The target is the ribonuclease VapC from Nitrobacteraceae: MIVMDASAALAMFLDEREHLANDELFESLADQQFVVPAHWHAEIGNALTTNVRRGRLTPDKLEYALHNLKILEVITQSPPEFDDIAVAVRRALDSGLTYYDELYVRLAEFRNLPLFTFDGQMRKAARQRGVEILPG

The starting design is an antibody Fv: VH: EVTLKESGPALVKPTQTLTLTCTFSGFLLTNRLSYIGWIRQPPGKALEWLANIFSNDDKYYNPSLKNRLTISKDTSKNQVVLTMTNMDPVDTATYYCARGIRTSLRVWGQGTMVTVSS VL: DIQMTQSPSSLSASVGDRVTITCLASEDINDALAWYQQKPGKAPKLLIYAASNLRSGVPSRFSGSGSGTDYTLTISSLQPEDFATYYCQQNGFTIFTFGGGTKVEIK

This is the structural model for those sequences.
């Protein structure tokens, strides 16, 4: 199982040419299940909407992206309890992460799973916490 | 190493049902990005896609053949089965199974020749 | 249904020649195009995926280009092992379509 960052999933499906090894990278992950925080779906929906409105994503490319994201069939982690918020806020501030990005690193750390992300700050925080990062 | 192997009868009579099995190893159908496809090639002719099956049991068929095709999987045996009804001599072809990732068929079986004749 | 028109259907070339093969899609396929090589009696082999990405282990003399509806496979300097039939293939939304193939023969 692998924790999948929403921005990484979007980068893979929104501009196939920019990520020249995307299908080969997915081939290396093809036998893995993906786990995501509860806010993952909201991040995906917001990013797709924003990209269409800003003219970065045509209707045909939107439909293609939606198809590819659907076939991931991610396993969604339960939302955090309120008491978990205080801990996550402090750790996000200490690591220089957004709260949303912190939830990915925390999920990977708590479940002892690799984190898939291209985001440099998430990768830095993950390394400092002993979380395996993909791509390596 | 990823491998796929097609098995089934080499000869089928017209009107009979063809059943082909794809046995694969070196990967699991646990990631939805991965699928198994069936493709055929009549002698001296172009490749023709038949069907795909995904790990979540989503199935897609060539629209011109969908009334004749059924695809299924048994993940405990690492097998995918294609059934094609009402075989005709024009269905004589080499039949391939292949592992696909998203946009492309990345690893192919060696193929199995099926002849349809009286 | 998306139709793929591949041209030429055959060509003759010499070792060292530059070879160009084209595929036209009946509608925009969003770079969801692959190129395959097939030698006689063998299964097809993936060369290029997502229009322009070389599969790992494929020689750099192969390249893919194009966008929208118009796609091209180029072999910059033909080698003896490149005499084969080449197919393009699209994966639009869930239905796959192959081109008619291009047979590359020794002149």
């Amino acid at each position: 199982m692998i924790v999948m960052d929403a921005s990484a999933a979007l980068a893979m499906f929104l501009d196939e040419r920019e990520h020249l090894a995307n299908d080969e990278l997915f081939e290396s992950l093809a036998d893995q299940q993906f786990v995501v925080p509860a806010h993952w779906h909201a991040e995906i929906g917001n990013a797709l909407t924003t990209n269409v409105r800003r003219g970065r994503l045509t209707p045909d490319k939107l439909e293609y992206a939606l198809h590819n994201l659907k076939i991931l069939e991610v396993i969604t982690q339960s939302p955090p309890e309120f008491d978990d918020i205080a801990v996550a806020v402090r750790r996000a501030l200490d690591s220089g992460l957004t709260y949303y990005d912190e939830l990915y690193v925390r999920l990977a750390e708590f479940r002892n799973l690799p984190l898939f992300t291209f985001d440099g700050q998430m990768r830095k925080a993950a390394r400092q916490r002993g979380v395996e990062i993909l791509p390596g | 190493e990823v491998t796929l192997k097609e098995s089934g009868p080499a000869l089928v009579k017209p009107t009979q049902t063809l059943t082909l099995t794809c046995t694969f190893s070196g990967f699991l159908l646990t990631n939805r990005l991965s699928y198994i496809g069936w493709i055929r090639q009549p002698p001296g002719k172009a490749l023709e896609w038949l069907a795909n099956i995904f790990s979540n049991d989503d199935k897609y068929y060539n629209p011109s053949l969908k009334n004749r095709l059924t695809i299924s999987k048994d993940t405990s045996k690492n097998q995918v089965v294609l059934t094609m009804t009402n075989m005709d001599p024009v269905d004589t072809a080499t039949y391939y199974c292949a592992r696909g990732i998203r946009t492309s068929l990345r690893v192919w079986g060696q193929g199995t020749m099926v002849t349809v004749s009286s | 249904d998306i139709q793929m028109t591949q041209s030429p259907s055959s060509l003759s070339a010499s070792v060292g020649d530059r070879v160009t093969i084209t595929c036209l899609a009946s509608e925009d396929i969003n770079d969801a195009l692959a190129w395959y090589q097939q030698k006689p009696g063998k299964a097809p082999k993936l060369l290029i995926y997502a229009a322009s990405n070389l599969r790992s282990g494929v020689p750099s003399r192969f390249s893919g280009s194009g966008s929208g509806t118009d796609y091209t496979l180029t072999i910059s300097s033909l080698q003896p092992e490149d005499f084969a039939t080449y197919y393009c293939q699209q994966n639009g939304f869930t239905i796959f379509t192959f081109g008619g193939g291009t047979k590359v023969e020794i002149k």

H: and L: mark the binder's heavy and light chains, each numbered sequentially, and unprefixed residues are the target's. All complexes here are modelled, and all outcomes are predicted rather than measured.

The Fv sits on a mostly helical surface. H:Leu33, H:Ile101 and H:Arg102 cover a hydrophobic patch around Phe13 and Phe26, binder arginines meet nearby acidic residues, and CDR-L3 lies against Tyr64.

What does mutating L:arginine 55 to phenylalanine do? This CDR-L2 arginine forms a salt bridge with Glu27.

Result: The variant is inferior to the start by the score. It cannot be placed reliably, plausibly because a neutral ring cannot replace the charge pairing.

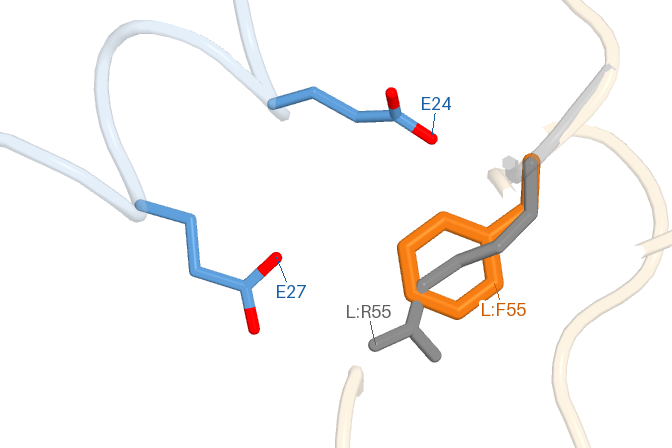
L:arginine 55 (gray) to phenylalanine (orange) is overlaid on the starting pose, with target Glu24 and Glu27 in blue. Throughout, dashed lines are the polar contacts of just the one model drawn; the text goes by what most predictions agree on, which may be fewer bonds.

How does H:asparagine 31 to tyrosine fare? In CDR-H1, the asparagine hydrogen-bonds to the backbone of Leu29, Ala30 and Gln32.

Result: A weaker binder is expected. Its pose is uncertain, but tyrosine probably cannot reproduce those close backbone bonds.

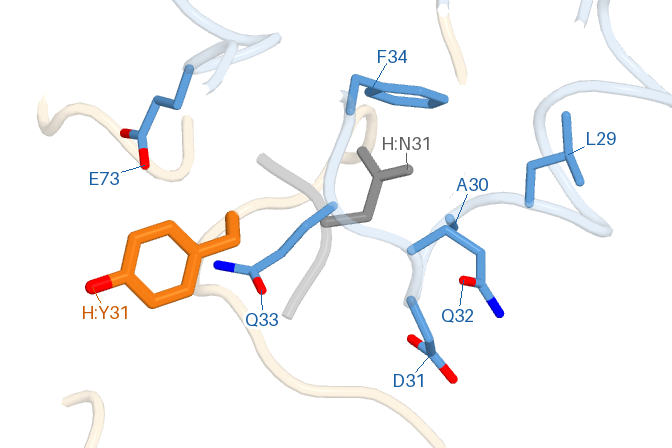
H:asparagine 31 to tyrosine, beside Leu29, Ala30 and Gln32.

What about L:glycine 92 to tyrosine? This CDR-L3 glycine only grazes Tyr64.

Result: Far superior by the score, this becomes the running best. L:Tyr92 packs against Tyr64, likely covering surface that glycine leaves bare. Elsewhere, H:Leu33 reaches Phe34 and H:Arg102 bonds to Asn68, although H:Arg32 loses its salt bridge to Glu73.

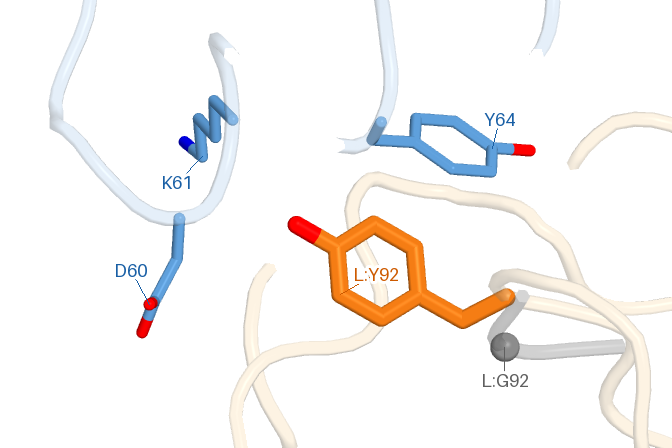
L:glycine 92 to tyrosine, beside Asp60, Lys61 and Tyr64.

What if a trial combines H:arginine 32 to asparagine with H:arginine 106 to tyrosine? H:Arg32 touches Ile71 and Glu73, while H:Arg106 pairs with Asp23 and Glu27 and rests on Phe26.

Result: The pair is inferior by the score. H:Asn32 bonds to Ile71's backbone, but H:Tyr106 hardly reaches the acids. The lost salt bridges are a plausible cause, though neither mutation is tested alone.

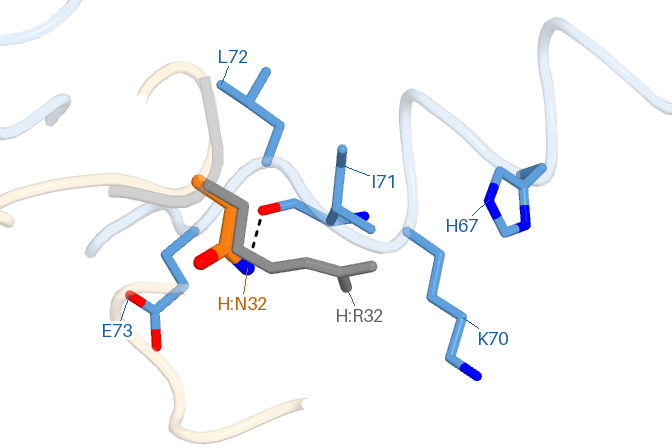
H:arginine 32 to asparagine, near Ile71 and Glu73.

How do H:serine 34 to glutamine and L:serine 52 to lysine perform together? The first serine brushes Ala30, and the second hydrogen-bonds to Arg17.

Result: This is expected to be a far weaker binder, and no dependable pose emerges. Lysine may repel Arg17, glutamine may crowd the interface, or both.

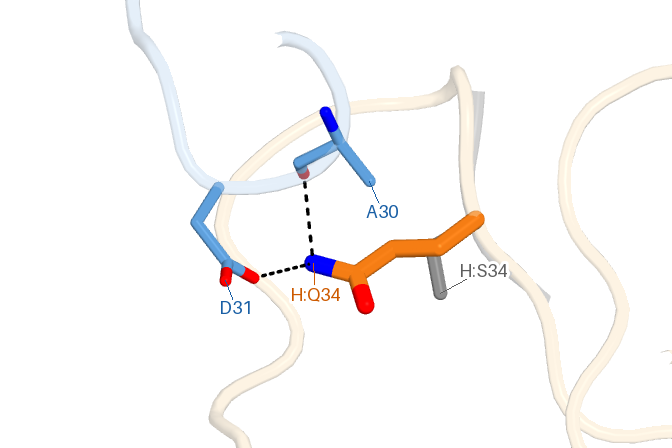
H:serine 34 to glutamine, near Ala30 and Asp31.

What follows from H:leucine 33 to valine plus L:phenylalanine 93 to tyrosine? The leucine nestles among Phe13, Leu29, Ala30, Phe34, Ile71 and Leu72, while the phenylalanine lies against Glu63, Tyr64 and His67.

Result: By the score, the variant is far inferior, and its placement is unclear. Valine may underfill the hydrophobic pocket, or tyrosine's hydroxyl may fit poorly.

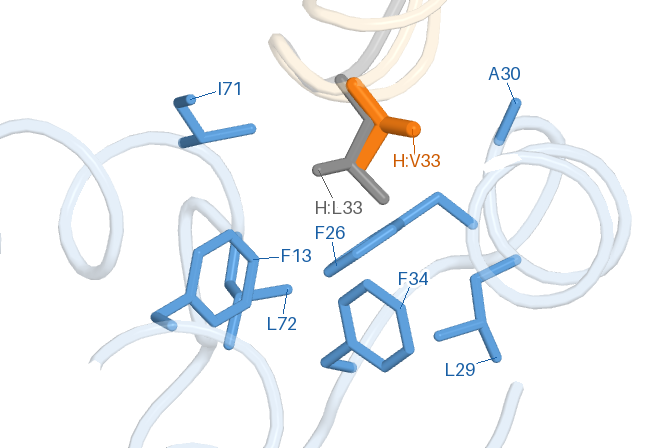
H:leucine 33 to valine, among Phe13, Leu29, Phe34 and Leu72.

What does L:aspartate 28 to isoleucine change? This CDR-L1 aspartate has only marginal contact with Lys61.

Result: The prediction is a weaker binder. Isoleucine makes no lasting contact, and hydrogen bonds from CDR-L2 to Arg17 and from H:Arg102 to Asn68 disappear. The aspartate may contribute through longer-range attraction or loop positioning.

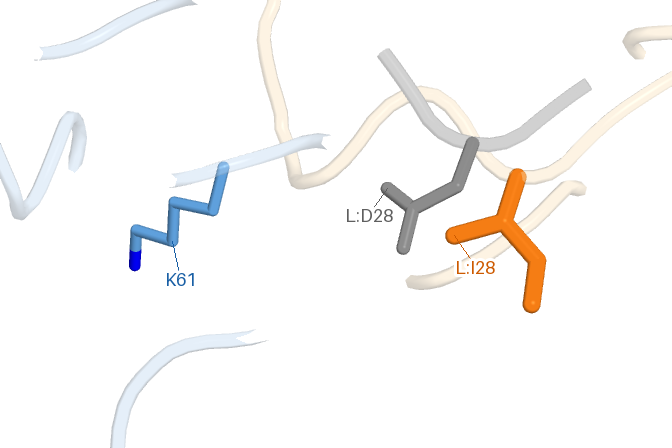
L:aspartate 28 to isoleucine, shown with Lys61.

How about L:threonine 94 to asparagine? The CDR-L3 threonine just reaches His67.

Result: This is superior by the score and joins L:Tyr92 in the running best. L:Asn94 hydrogen-bonds to His67, probably because its amide extends farther than threonine's hydroxyl.

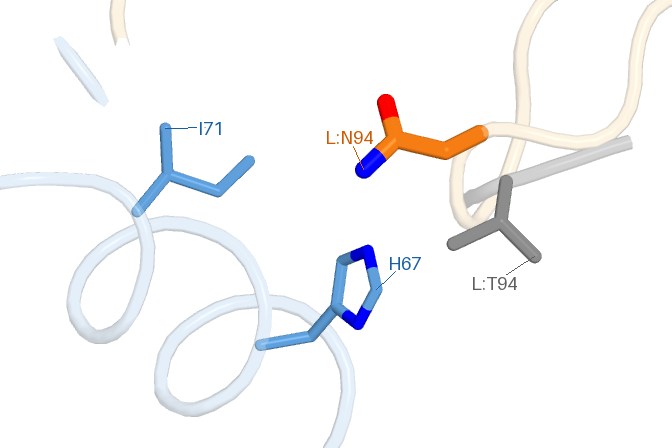
L:threonine 94 to asparagine, near His67 and Ile71.

What happens with H:arginine 32 to lysine? The arginine now bonds to Lys70's backbone and touches Ile71 and Glu73.

Result: The designs are about level by the score, so arginine stays. Lysine retains only the Glu73 contact, while H:Asn56 gains a hydrogen bond to Glu73. Arginine's other contacts seem replaceable.

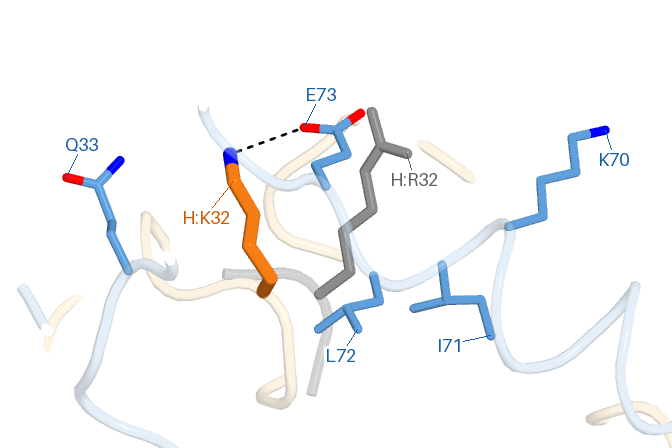
H:arginine 32 to lysine, near Lys70, Ile71 and Glu73.

What about H:arginine 32 to glycine with H:aspartate 58 to glutamate? The arginine sits as before, and the CDR-H2 aspartate has no consistent target contact.

Result: A stronger binder is expected, and both mutations enter the running best. H:Glu58 forms a salt bridge with Lys70, likely through its extra length. Glycine only skims the target, but H:Thr30 gains a bond to Gln32's backbone, H:Asn31 meets Phe34 and H:Phe54 meets Ile71. Either mutation could be responsible.

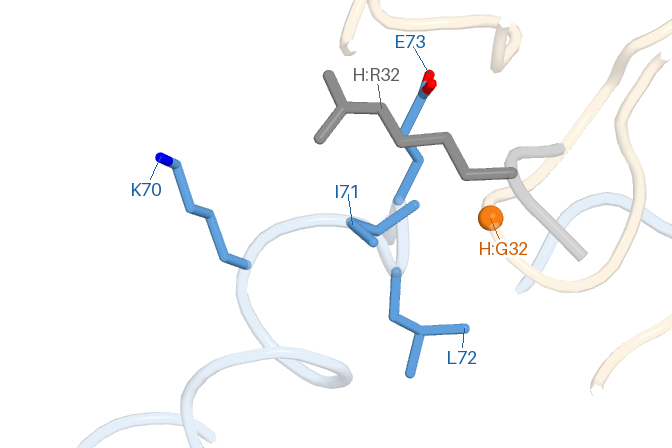
H:arginine 32 to glycine, beside Ile71, Leu72 and Glu73.

How does H:phenylalanine 27 to tyrosine compare? This CDR-H1 ring lightly brushes Asp31.

Result: Predicted binding is essentially unchanged, and phenylalanine stays. Despite added contacts elsewhere, tyrosine also only brushes Asp31, suggesting its hydroxyl finds little to do.

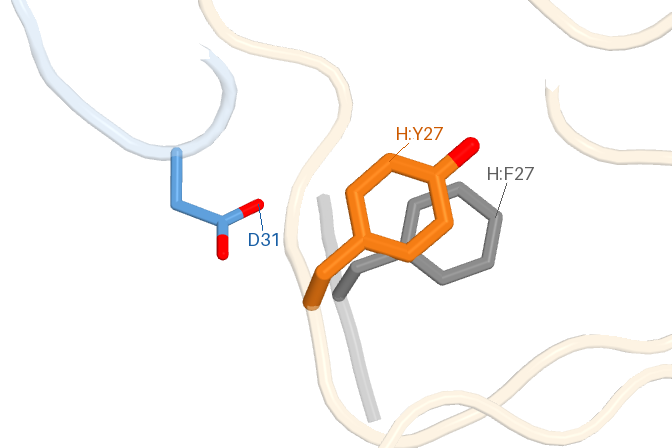
H:phenylalanine 27 to tyrosine, shown with Asp31.

What comes of H:serine 55 to arginine with L:asparagine 53 to methionine? The serine hydrogen-bonds to Glu73, while the asparagine bonds to Arg17's backbone and touches Ala21.

Result: The combination is inferior by the score. H:Arg55 forms a salt bridge with Glu73, but methionine disengages and H:Arg102 loses its bonds to Glu16 and Tyr64. These losses may outweigh the new bridge.

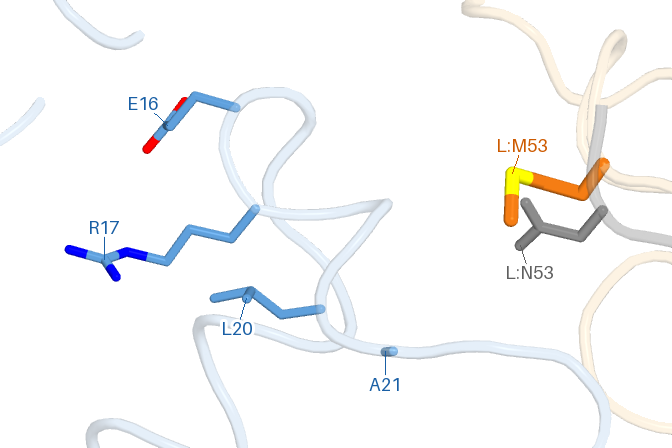
L:asparagine 53 to methionine, near Arg17 and Ala21.

How do H:glycine 32 to lysine and H:asparagine 56 to leucine fare? The glycine skims Ile71, Leu72 and Glu73, and the asparagine rests against Glu73.

Result: A far weaker binder is expected. Both new side chains touch Glu73, and lysine also touches Ile71, but H:Asn31 leaves Phe34, H:Phe54 leaves Ile71 and H:Ser55 loses its Glu73 bond. Lysine matches arginine in an earlier trial, so it may merely undo a benefit of glycine, with leucine beside a carboxylate adding a further cost.

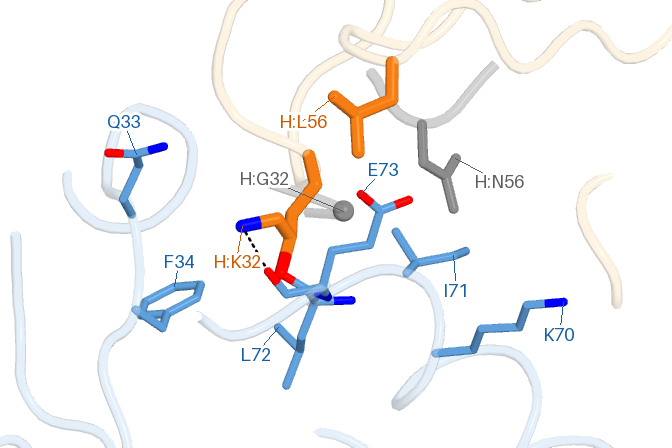
H:glycine 32 to lysine and H:asparagine 56 to leucine, near Phe34, Ile71 and Glu73.

What about H:threonine 103 to histidine with L:phenylalanine 93 to valine? The threonine grazes Glu16 and Tyr64, while the phenylalanine covers Glu63, Tyr64 and His67.

Result: By the score, this trial is inferior. Histidine hydrogen-bonds to Glu16 and Tyr64, but valine holds no stable contact. Losing the ring's packing probably costs more than those bonds return, though the effects are not separated.

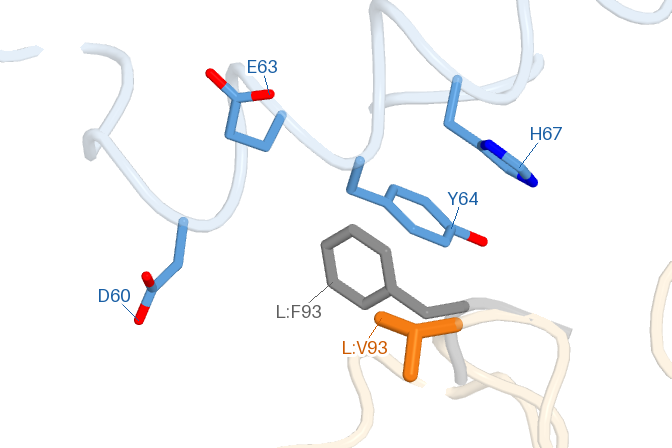
L:phenylalanine 93 to valine, beside Glu63, Tyr64 and His67.

The overall best carries L:Tyr92, L:Asn94, H:Gly32 and H:Glu58. Its interface is confidently modelled, and it is expected to be a far stronger binder than the start.

Its sequence is: VH: EVTLKESGPALVKPTQTLTLTCTFSGFLLTNGLSYIGWIRQPPGKALEWLANIFSNDEKYYNPSLKNRLTISKDTSKNQVVLTMTNMDPVDTATYYCARGIRTSLRVWGQGTMVTVSS VL: DIQMTQSPSSLSASVGDRVTITCLASEDINDALAWYQQKPGKAPKLLIYAASNLRSGVPSRFSGSGSGTDYTLTISSLQPEDFATYYCQQNYFNIFTFGGGTKVEIK

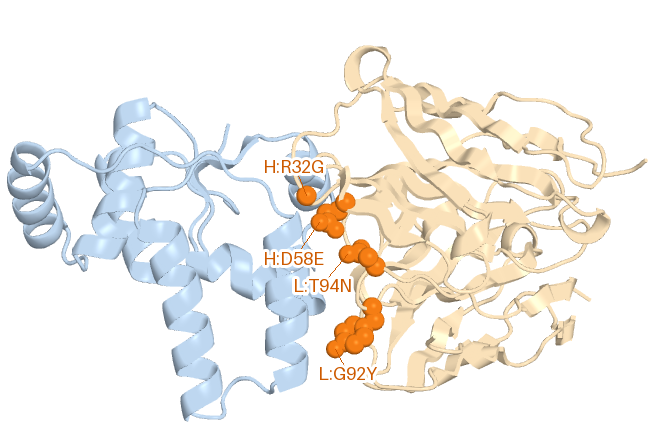
The final complex shows the target in pale blue, the binder in pale orange and the mutated side chains as orange spheres.

For this target, the predictions favor a well-filled hydrophobic center, with leucine at H:33 and the packing of H:Ile101 and H:Arg102 around Phe26. They favor aromatic rings at L:92 and L:93 against Tyr64. Around these belong complementary charges: arginines at H:99, H:102, H:106 and L:55 facing Asp31, Glu16, Asp23 and Glu27, and acids at L:31 and H:58 facing Arg17 and Lys70. Compact polar side chains at H:31, L:52, L:53 and L:94 supply hydrogen bonds, and glycine at H:32 is favored together with H:Glu58.

The predictions argue against trading salt-bridging arginines for rings, shrinking H:Leu33 or L:Phe93, and replacing small polar residues with bulky or hydrophobic ones, although several of these cautions rest on paired mutations.